# Substitutions in a minibinder against bovine papillomavirus E6

The target is protein E6 from bovine papillomavirus type 1.

Target sequence: MDLKPFARTNPFSGLDCLWCREPLTEVDAFRCMVKDFHVVIREGCRYGACTICLENCLATERRLWQGVPVTGEEAELLHGKTLDRLCIRCCYCGGKLTKNEKHRHVLFNEPFCKTRANIIRGRCYDCCRHGSRSKYP

Starting binder sequence: GFEEILAEAERRFARLAANPRSVTPEQADELRNLLLTLIEMVQAMVLPGAPPLPVDPEVMRFLQRAGEFVIQFMEGGGRSSEEYLRRLRREQ

Predicted structure:
């Protein structure tokens, strides 16, 4: 019996990926929870999204349609929210940008990117520091 | 809705893939826009605020294959490479 009776449960633990139907690894289940993804219900089953499928989906979008660079001010005007309150996800990994990550775009004059669907994307610290993701937009 | 857009995208991809050397930029662009619409709807399912949609693994495989077809056409300046066209025929 675990002596920590208040341990958090992960709603994605034990679920399959919506797209590839493979079981989520514990790491991918954790990522879904931390990134605040939706638990998808289809035909009575619950699903998440594995990292590979999610990142492939985001990459396909970027390759099919180049996003439009926008300033933080333009993003605020488009959505009627301050930058601090606007939910902006990373275009590479789908993770929510923290307040500091959003402010880094402004401080370093790095544009945000607007999708065809008027969704604002940016780049998180991890993706900004690593490999092929250092090229942005 | 989603199922109607998916069916149209599938029909267009099948016609274009059957005759890839005859594809015009206009045809590729029409398919591209259908694929982007489908991708936006699928992404919205995972991110908060989207209603659930009936998506199965074949839909995502279709989006990846049809997307690659359009990407190869666009990156080849309106013409896909012969290497890619040979791969496409084997997958048919």
């Amino acid at each position: 019996m675990d002596l920590k009776p208040f341990a958090r449960t992960n709603p994605f633990s034990g679920l399959d990926c919506l797209w590839c139907r493979e079981p989520l690894t514990e790491v991918d289940a954790f990522r879904c929870m931390v990134k605040d993804f939706h638990v998808v219900i289809r035909e009575g089953c619950r699903y998440g999204a594995c990292t590979i499928c999610l990142e492939n989906c985001l990459a396909t979008e970027r390759r099919l349609w180049q996003g439009v660079p926008v300033t933080g001010e333009e993003a605020e005007l488009l959505h009627g929210k301050t930058l601090d309150r606007l939910c902006i996800r990373c275009c590479y990994c789908g993770g929510k940008l923290t307040k500091n990550e959003k402010h880094r775009h402004v401080l370093f004059n790095e544009p945000f990117c607007k999708t065809r669907a008027n969704i604002i994307r940016g780049r998180c610290y991890d993706c900004c520091r690593h490999g092929s993701r250092s090229k942005y937009p | 809705g989603f199922e109607e857009i998916l069916a149209e995208a599938e029909r267009r991809f099948a016609r274009l893939a059957a005759n890839p050397r005859s594809v015009t930029p206009e045809q590729a662009d029409e398919l591209r826009n259908l694929l982007l619409t489908l991708i936006e709807m699928v992404q919205a399912m995972v991110l908060p605020g989207a209603p659930p949609l009936p998506v199965d693994p074949e839909v995502m495989r279709f989006l990846q294959r049809a997307g690659e077809f359009v990407i190869q056409f666009m990156e080849g300046g309106g013409r896909s490479s012969e290497e890619y066209l040979r791969r496409l025929r084997r997958e048919q």

All structures and changes in binding described here are computed predictions, not laboratory measurements.

## 1. Positions 54 and 57

The starting binder is the first working design. This variant changes proline 54 to aspartate and proline 57 to alanine. Pro54, in a loop, grazes target Arg42, while Pro57, in helix 3, rests against target Arg21.

Predicted binding is probably weaker, so both prolines stay. Asp54 forms a salt bridge with target Arg42, and Ala57 keeps proline's contact. Losing the rigidity of the prolines may cost more than the bridge returns.

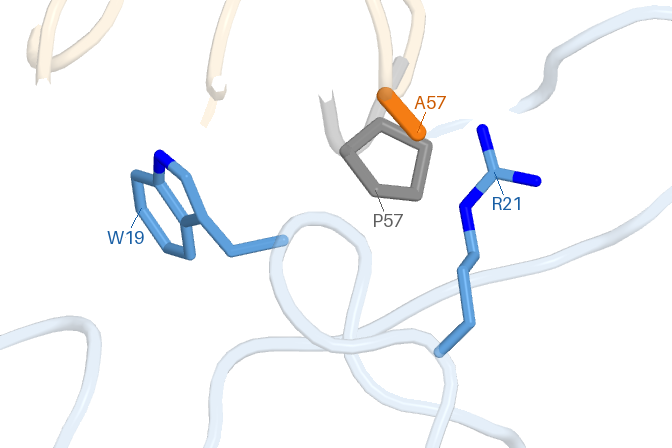
Proline 57 to alanine beside target Trp19 and Arg21, with the old side chain gray, the new one orange and target residues blue. Here and below, any dashes link polar atoms that lie close in one sampled model; some don't hold up in repeat predictions, and the text doesn't count them.

## 2. Positions 45, 50 and 60

The substitutions are methionine 45 to tyrosine, alanine 50 to asparagine and methionine 60 to isoleucine. Met45 in helix 2 touches target Val40, Met60 in helix 3 touches target Trp19, and loop residue Ala50 has no lasting partner.

The variant is predicted to weaken binding greatly and is dropped. Tyr45 reaches target Ile41 and Arg42, Asn50 brushes target Ile119, and Ile60 stays on Trp19. Helix 2, however, loses packing against target Trp19, Cys57 and Thr60, perhaps because the bulky tyrosine displaces it.

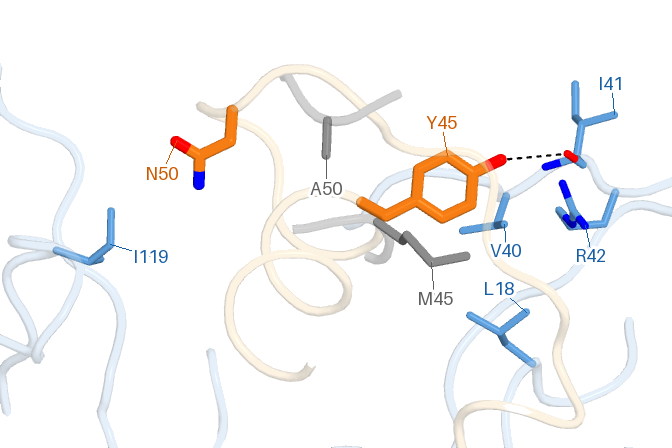
Methionine 45 to tyrosine and alanine 50 to asparagine, with target Val40, Ile41, Arg42 and Ile119.

## 3. Positions 36 and 37

This variant changes leucine 36 to aspartate and threonine 37 to glutamine in helix 2. Leu36 nestles among target Glu61, Leu64, Trp65 and Arg116, and Thr37 hydrogen-bonds to that arginine.

By the model, it is far less likely to bind, and it is set aside. No reliable bound arrangement emerges. Plausibly, aspartate is costly to bury in a largely hydrophobic site beside a glutamate.

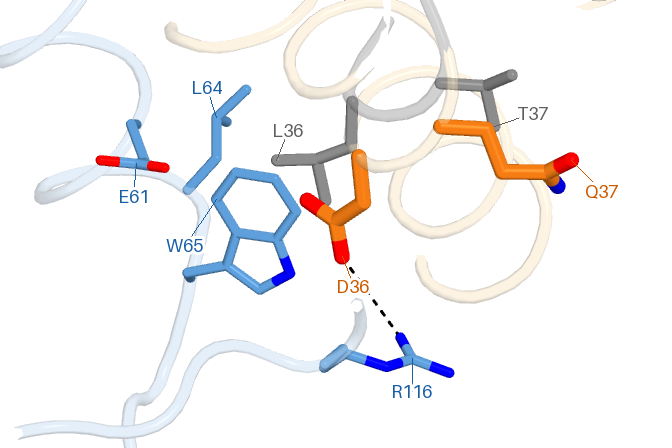
Leucine 36 to aspartate and threonine 37 to glutamine, with target Glu61, Leu64, Trp65 and Arg116.

## 4. Positions 42, 60 and 71

Next come valine 42 to leucine, methionine 60 to tyrosine and isoleucine 71 to tryptophan. Val42 in helix 2 shares target Trp19 with Met60, and Ile71 in helix 3 lies against target Arg63 and Leu64.

Predicted binding is about the same, and the working design stands. Tyr60 adds a hydrogen bond to target Asn56 and packing against Cys53. Trp71 and binder Met74 no longer hold target Leu64, so gains and losses may cancel.

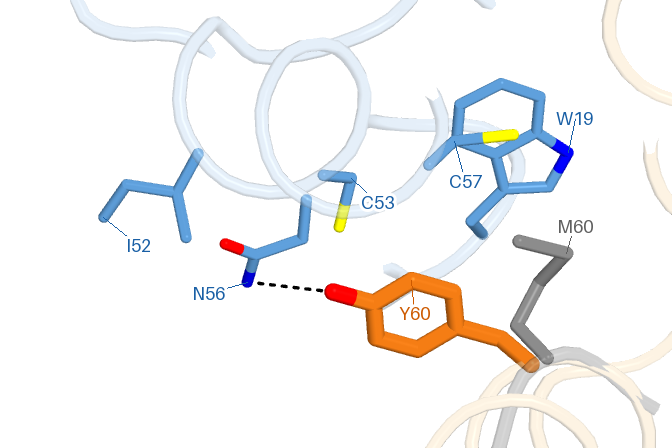
Methionine 60 to tyrosine, with target Trp19, Cys53 and Asn56.

## 5. Positions 40 and 42

The substitutions, both in helix 2, are glutamate 40 to arginine and valine 42 to alanine. Glu40 touches target Ala117 and forms a salt bridge with target Arg116, but lies near the target's negative Glu61. Val42 contacts target Trp19.

The pair is predicted to strengthen binding and enters the working design. Arg40 still touches Ala117, while Ala42 only skims Trp19. Relief of repulsion from Glu61 may contribute, but the salt bridge and neighboring hydrogen bonds to Arg116 disappear, so the contacts explain the gain poorly.

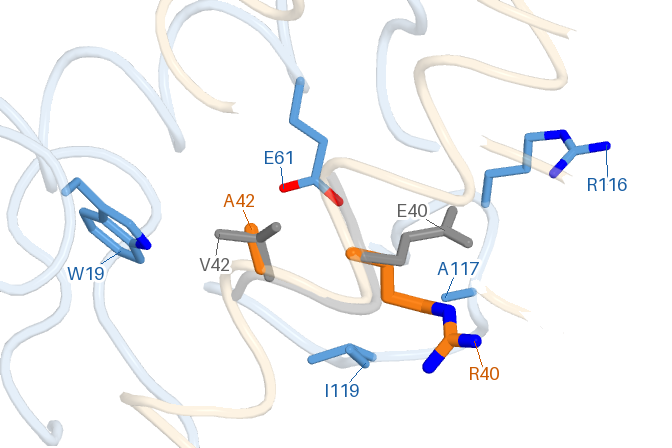
Glutamate 40 to arginine and valine 42 to alanine, with target Trp19, Glu61, Arg116 and Ala117.

## 6. Position 48

A single substitution, proline 48 to aspartate, alters the end of helix 2, where proline lightly touches target His38.

Predicted binding is much stronger, and Asp48 is carried forward. It too hardly touches His38, but binder Asp56 now forms salt bridges with target Arg21 and Arg42. The effect seems indirect: removing proline may let the following loop settle differently, and the added negative charge may suit this arginine-rich surface.

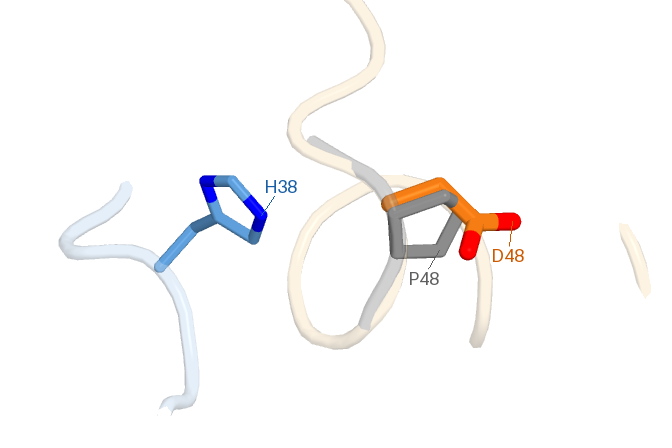
Proline 48 to aspartate beside target His38.

## 7. Positions 47 and 49

This variant changes leucine 47 to tyrosine and glycine 49 to valine. Leu47 in helix 2 lies against target Phe37 and Arg89, and Gly49 in the loop grazes target His38.

The combination is expected to hurt and is not kept. Tyr47 extends to target Gly94, Val49 makes little contact, and binder Arg40 leaves target Ala117. Branched valine may restrict a turn that glycine makes easily, though tyrosine could share responsibility.

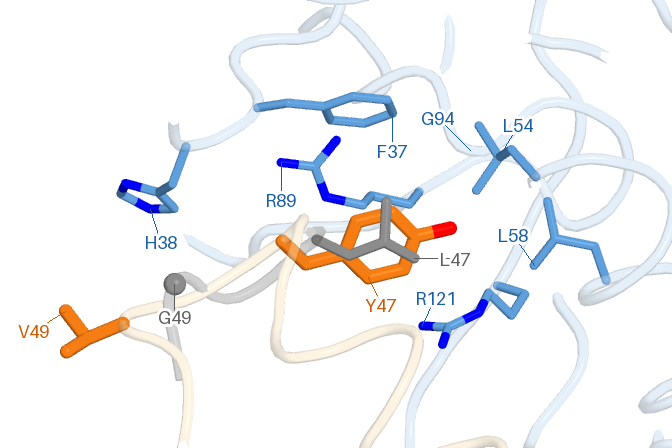
Leucine 47 to tyrosine and glycine 49 to valine, with target Phe37, His38, Arg89 and Gly94.

## 8. Positions 39 and 53

Here the substitutions are isoleucine 39 to serine and leucine 53 to valine. Ile39 in helix 2 contacts target Thr60, and loop residue Leu53 brushes target Arg42.

They are predicted to be harmless, but bring no gain and are left out. Ser39 only skims target Cys57 and Glu61, and Val53 remains peripheral. The packing against Thr60 appears dispensable.

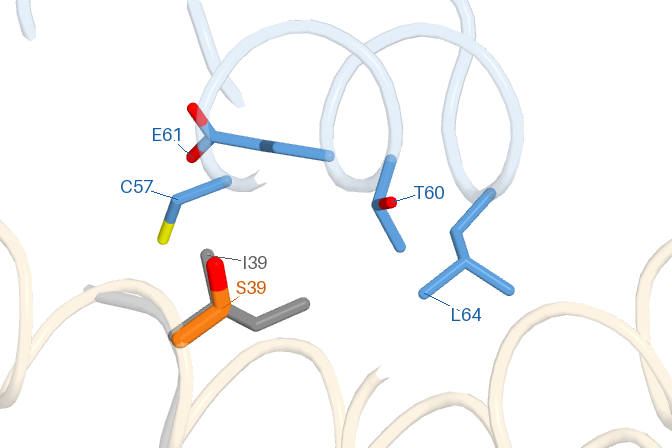
Isoleucine 39 to serine, with target Cys57, Thr60 and Glu61.

## 9. Positions 42 and 75

The variant changes alanine 42 to threonine and glutamate 75 to tryptophan. In the working design, Ala42 rests on target Trp19, and Glu75 in helix 3 pairs with target Arg63.

Predicted binding hardly moves, and neither is adopted. Thr42 retains the Trp19 contact, while Trp75 gives up the salt bridge. That bridge may be worth little, as is common when water competes for the charges.

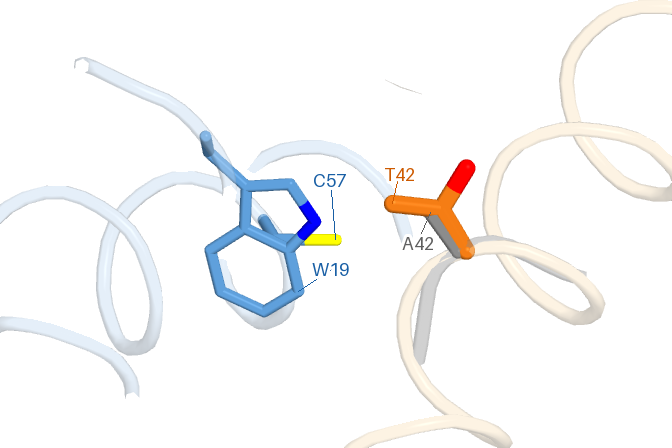
Alanine 42 to threonine, with target Trp19 and Cys57.

## 10. Positions 43, 47 and 55

The substitutions are glutamine 43 to tyrosine, leucine 47 to tryptophan and valine 55 to threonine. Gln43 in helix 2 hydrogen-bonds to target Glu61 and Arg121. Leu47 contacts target Phe37 and Arg89, and loop residue Val55 touches target Trp19.

By the model, the variant is about as likely to bind, so the working design remains. Both aromatic side chains reach target Leu54 and Leu58, and Thr55 hydrogen-bonds to Trp19. There seems to be room for large rings, although the added contacts bring no net benefit.

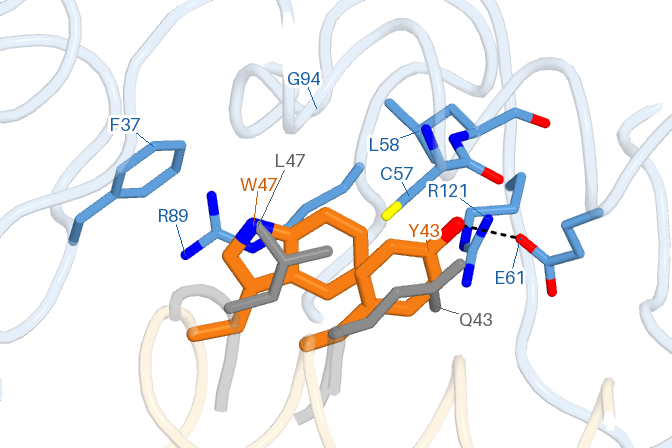
Glutamine 43 to tyrosine and leucine 47 to tryptophan, with target Phe37, Leu58, Glu61 and Arg89.

## 11. Positions 36, 46 and 56

This variant changes leucine 36 to tryptophan, valine 46 to leucine and aspartate 56 to isoleucine. Leu36 touches target Glu61, Leu64 and Trp65, and Val46 in helix 2 touches target Trp19, Phe37 and Ala49. Loop residue Asp56 bridges target Arg21 and Arg42.

The set is predicted to be neutral and is not retained. Trp36 trades target Leu64 for Arg116 and Ala117, and Leu46 trades target Trp19 for Gly48. Ile56 cannot form salt bridges, which suggests that they are minor or that new packing compensates.

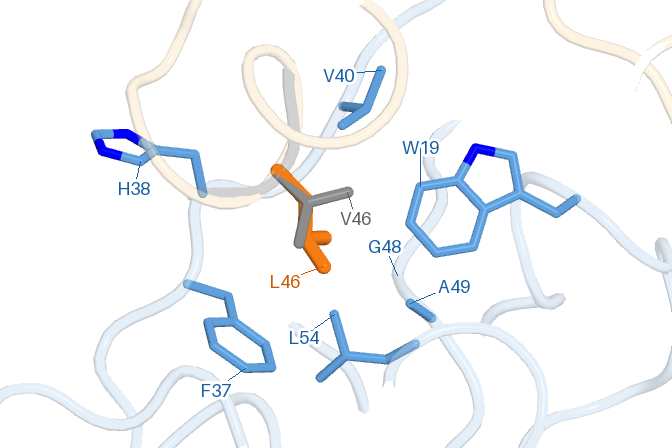
Valine 46 to leucine, with target Trp19, Phe37, Gly48 and Ala49.

## 12. Positions 46, 47 and 49

The substitutions are valine 46 to phenylalanine, leucine 47 to tyrosine and glycine 49 to histidine. Val46 and Leu47 share target Phe37, while Gly49 lies at the edge of target His38.

Predicted binding is essentially unchanged, and the working design stands. Phe46 adds contacts with target Leu18, Val40 and Gly48, Tyr47 reaches target Gly94, and His49 hydrogen-bonds to His38. These gains may offset a cost of introducing tyrosine or losing glycine.

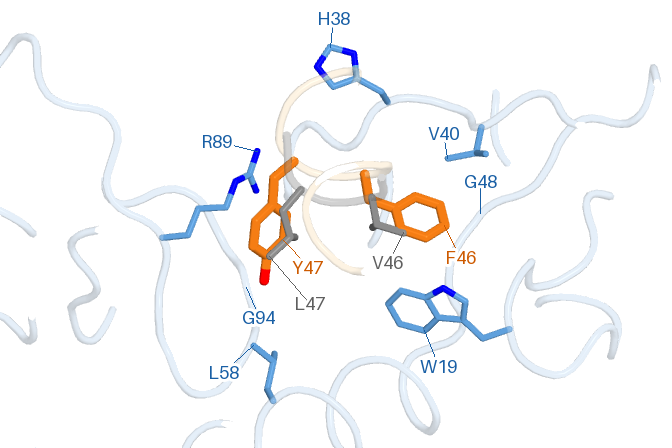
Valine 46 to phenylalanine and leucine 47 to tyrosine, with target Trp19, Val40, Arg89 and Gly94.

## 13. Positions 47 and 49

Leucine 47 to tyrosine now accompanies glycine 49 to leucine. Leu47 sits against target Phe37 and Arg89, and Gly49 scarcely reaches target His38.

The pair is predicted to be harmful and is discarded. Tyr47 adds target Leu54 and Gly94, and Leu49 leans on His38, but binder Met45 loses target Leu18 and binder Val55 loses target Trp19. As in variant 7, tyrosine together with an aliphatic residue at 49 may shift the loop unfavorably.

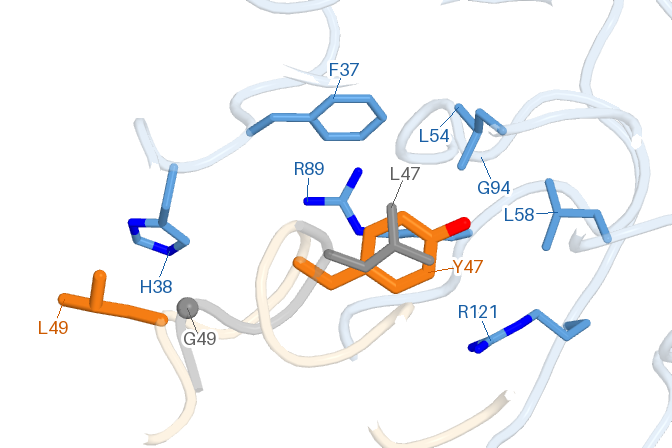
Leucine 47 to tyrosine and glycine 49 to leucine, with target Phe37, His38, Leu54 and Gly94.

## 14. Positions 40, 42 and 84

This variant changes arginine 40 to glutamate, alanine 42 to valine and tyrosine 84 to phenylalanine. Arg40 touches target Ala117 and Ile119, near the target's positive Arg121. Ala42 contacts target Trp19, and Tyr84 in helix 4 has no regular target partner.

Predicted binding stays level, so nothing is adopted. Glu40 recovers its salt bridge with target Arg116, Val42 grazes Trp19, and Phe84 stays unengaged. The advantage from variant 5 seems to fade once Asp48 is present.

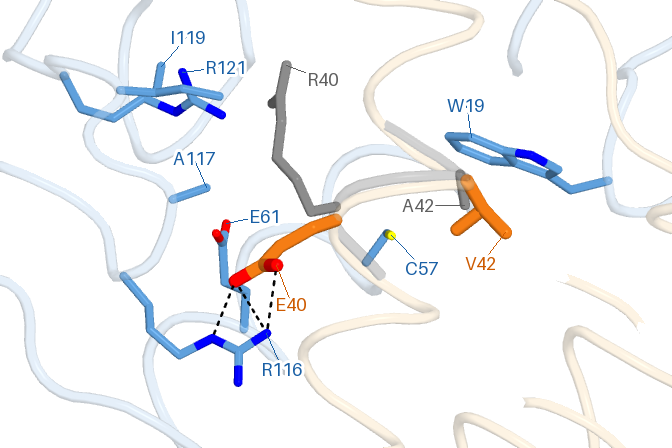
Arginine 40 to glutamate and alanine 42 to valine, with target Trp19, Glu61, Arg116 and Arg121.

## 15. Position 46

Valine 46 to leucine appears alone. Val46 fits among target Trp19, Phe37 and Ala49, and its backbone hydrogen-bonds to that of target His38.

The substitution is expected neither to help nor to hurt, and valine stays. Leu46 exchanges target Trp19 for Gly48 and preserves the backbone bond. The site apparently accepts hydrophobic side chains of several sizes.

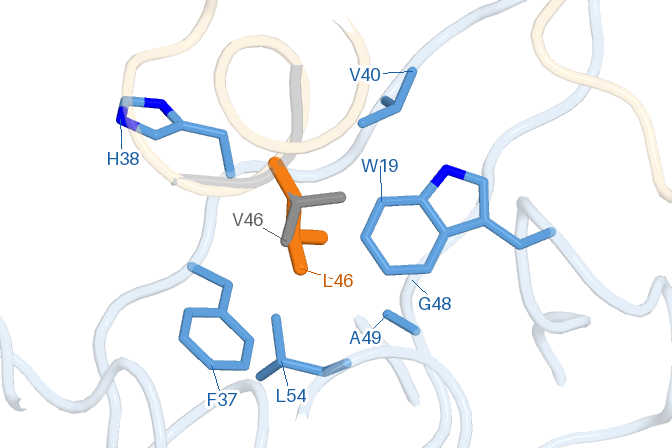
Valine 46 to leucine, with target Trp19, Phe37, His38 and Gly48.

## 16. Positions 22, 40 and 42

The substitutions are serine 22 to glutamate, arginine 40 to glutamate and alanine 42 to valine. Ser22 occupies a loop outside the interface. Arg40 contacts target Ala117 and Ile119, and Ala42 contacts target Trp19.

No clear change in binding is predicted, and the working design is retained. Glu22 finds no partner. Glu40 pairs with target Arg116 but approaches target Glu61, so attraction and repulsion may roughly balance.

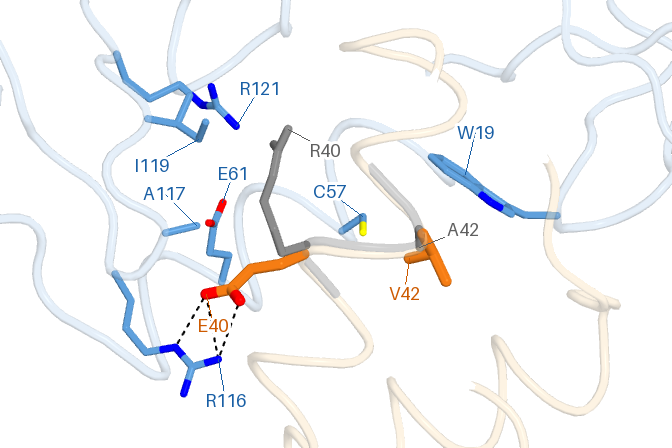
Arginine 40 to glutamate and alanine 42 to valine, with target Trp19, Cys57, Glu61 and Arg116.

## 17. Positions 10, 37 and 43

This variant changes glutamate 10 to lysine, threonine 37 to glutamine and glutamine 43 to glutamate. Neither Glu10 in helix 1 nor Thr37 consistently touches the target in the working design. Gln43 hydrogen-bonds to target Glu61 and Arg121.

Predicted binding is slightly stronger, and all three substitutions are kept. Of the new residues, only Glu43 engages the target, touching Leu58 and forming a salt bridge with Arg121. Repulsion from Glu61 may limit the gain, which cannot be assigned to Glu43 alone. The tolerance of Gln37 points to Asp36 as the likely problem in variant 3.

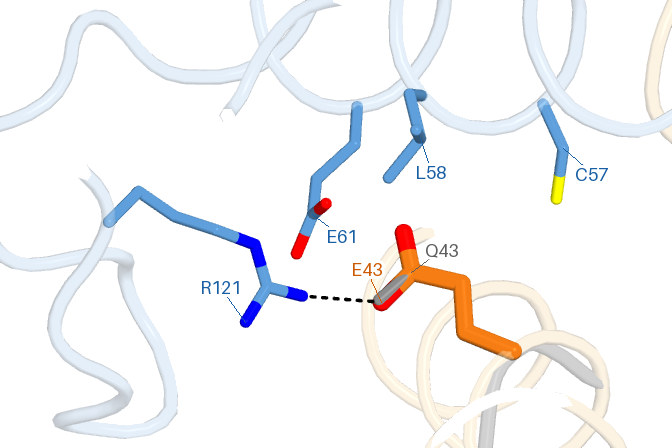
Glutamine 43 to glutamate, with target Leu58, Glu61 and Arg121.

## 18. Positions 36, 74 and 83

The substitutions are leucine 36 to isoleucine, methionine 74 to arginine and glutamate 83 to aspartate. Leu36 contacts target Glu61, Leu64, Trp65 and Arg116. Met74 in helix 3 also covers Leu64, while Glu83 in helix 4 lies outside the interface.

The variant is predicted to weaken binding and is dropped. Ile36 loses Glu61, Arg74 hardly reaches Leu64, and Asp83 remains unengaged. Poorer hydrophobic coverage of this target helix is a likely cause, though the substitutions cannot be separated.

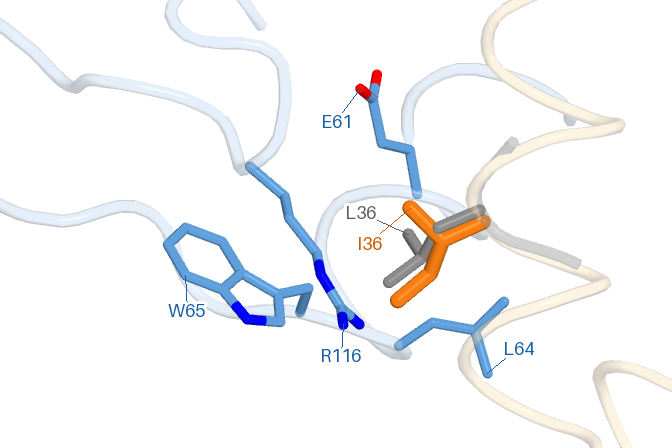
Leucine 36 to isoleucine, with target Glu61, Leu64, Trp65 and Arg116.

## The final design and what the target favors

The best design is variant 17, with far stronger predicted binding than the start. It carries Lys10, Gln37, Arg40, Ala42, Glu43 and Asp48.

Final sequence: GFEEILAEAKRRFARLAANPRSVTPEQADELRNLLLQLIRMAEAMVLDGAPPLPVDPEVMRFLQRAGEFVIQFMEGGGRSSEEYLRRLRREQ

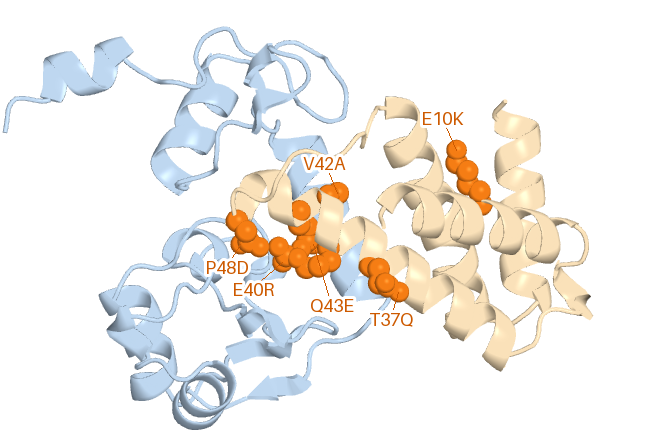
The final complex, with the target pale blue, the binder pale orange and side chains that differ from the start as orange spheres.

The predictions favor an interface carried by hydrophobic residues on binder helix 2. Leu36 sits against target Leu64 and Trp65, Met45 against target Leu18 and Val40, and Val46 and Leu47 around target Phe37, with the backbone of Val46 bonded to target His38. From helix 3, Met60 covers target Trp19, while Val70, Ile71 and Met74 surround target Leu64. Larger hydrophobic residues at binder positions 36, 46 and 47 are tolerated in some combinations, without predicted gain.

The clearest preference is for aspartate over proline at binder position 48. Glutamate at 43, facing target Arg121, belongs to a slightly favorable combination. With Asp48 present, positions 40 and 42 accept either arginine with alanine or glutamate with valine.

The predictions argue against charged residues at binder positions 36 and 74, against Tyr47 paired with valine or leucine at 49, and against Tyr45 combined with Asn50 and Ile60. Less certainly, they favor keeping Pro54 and Pro57. Each of these cautions rests on substitutions made together, and in several of those variants new contacts accompany weaker predicted binding.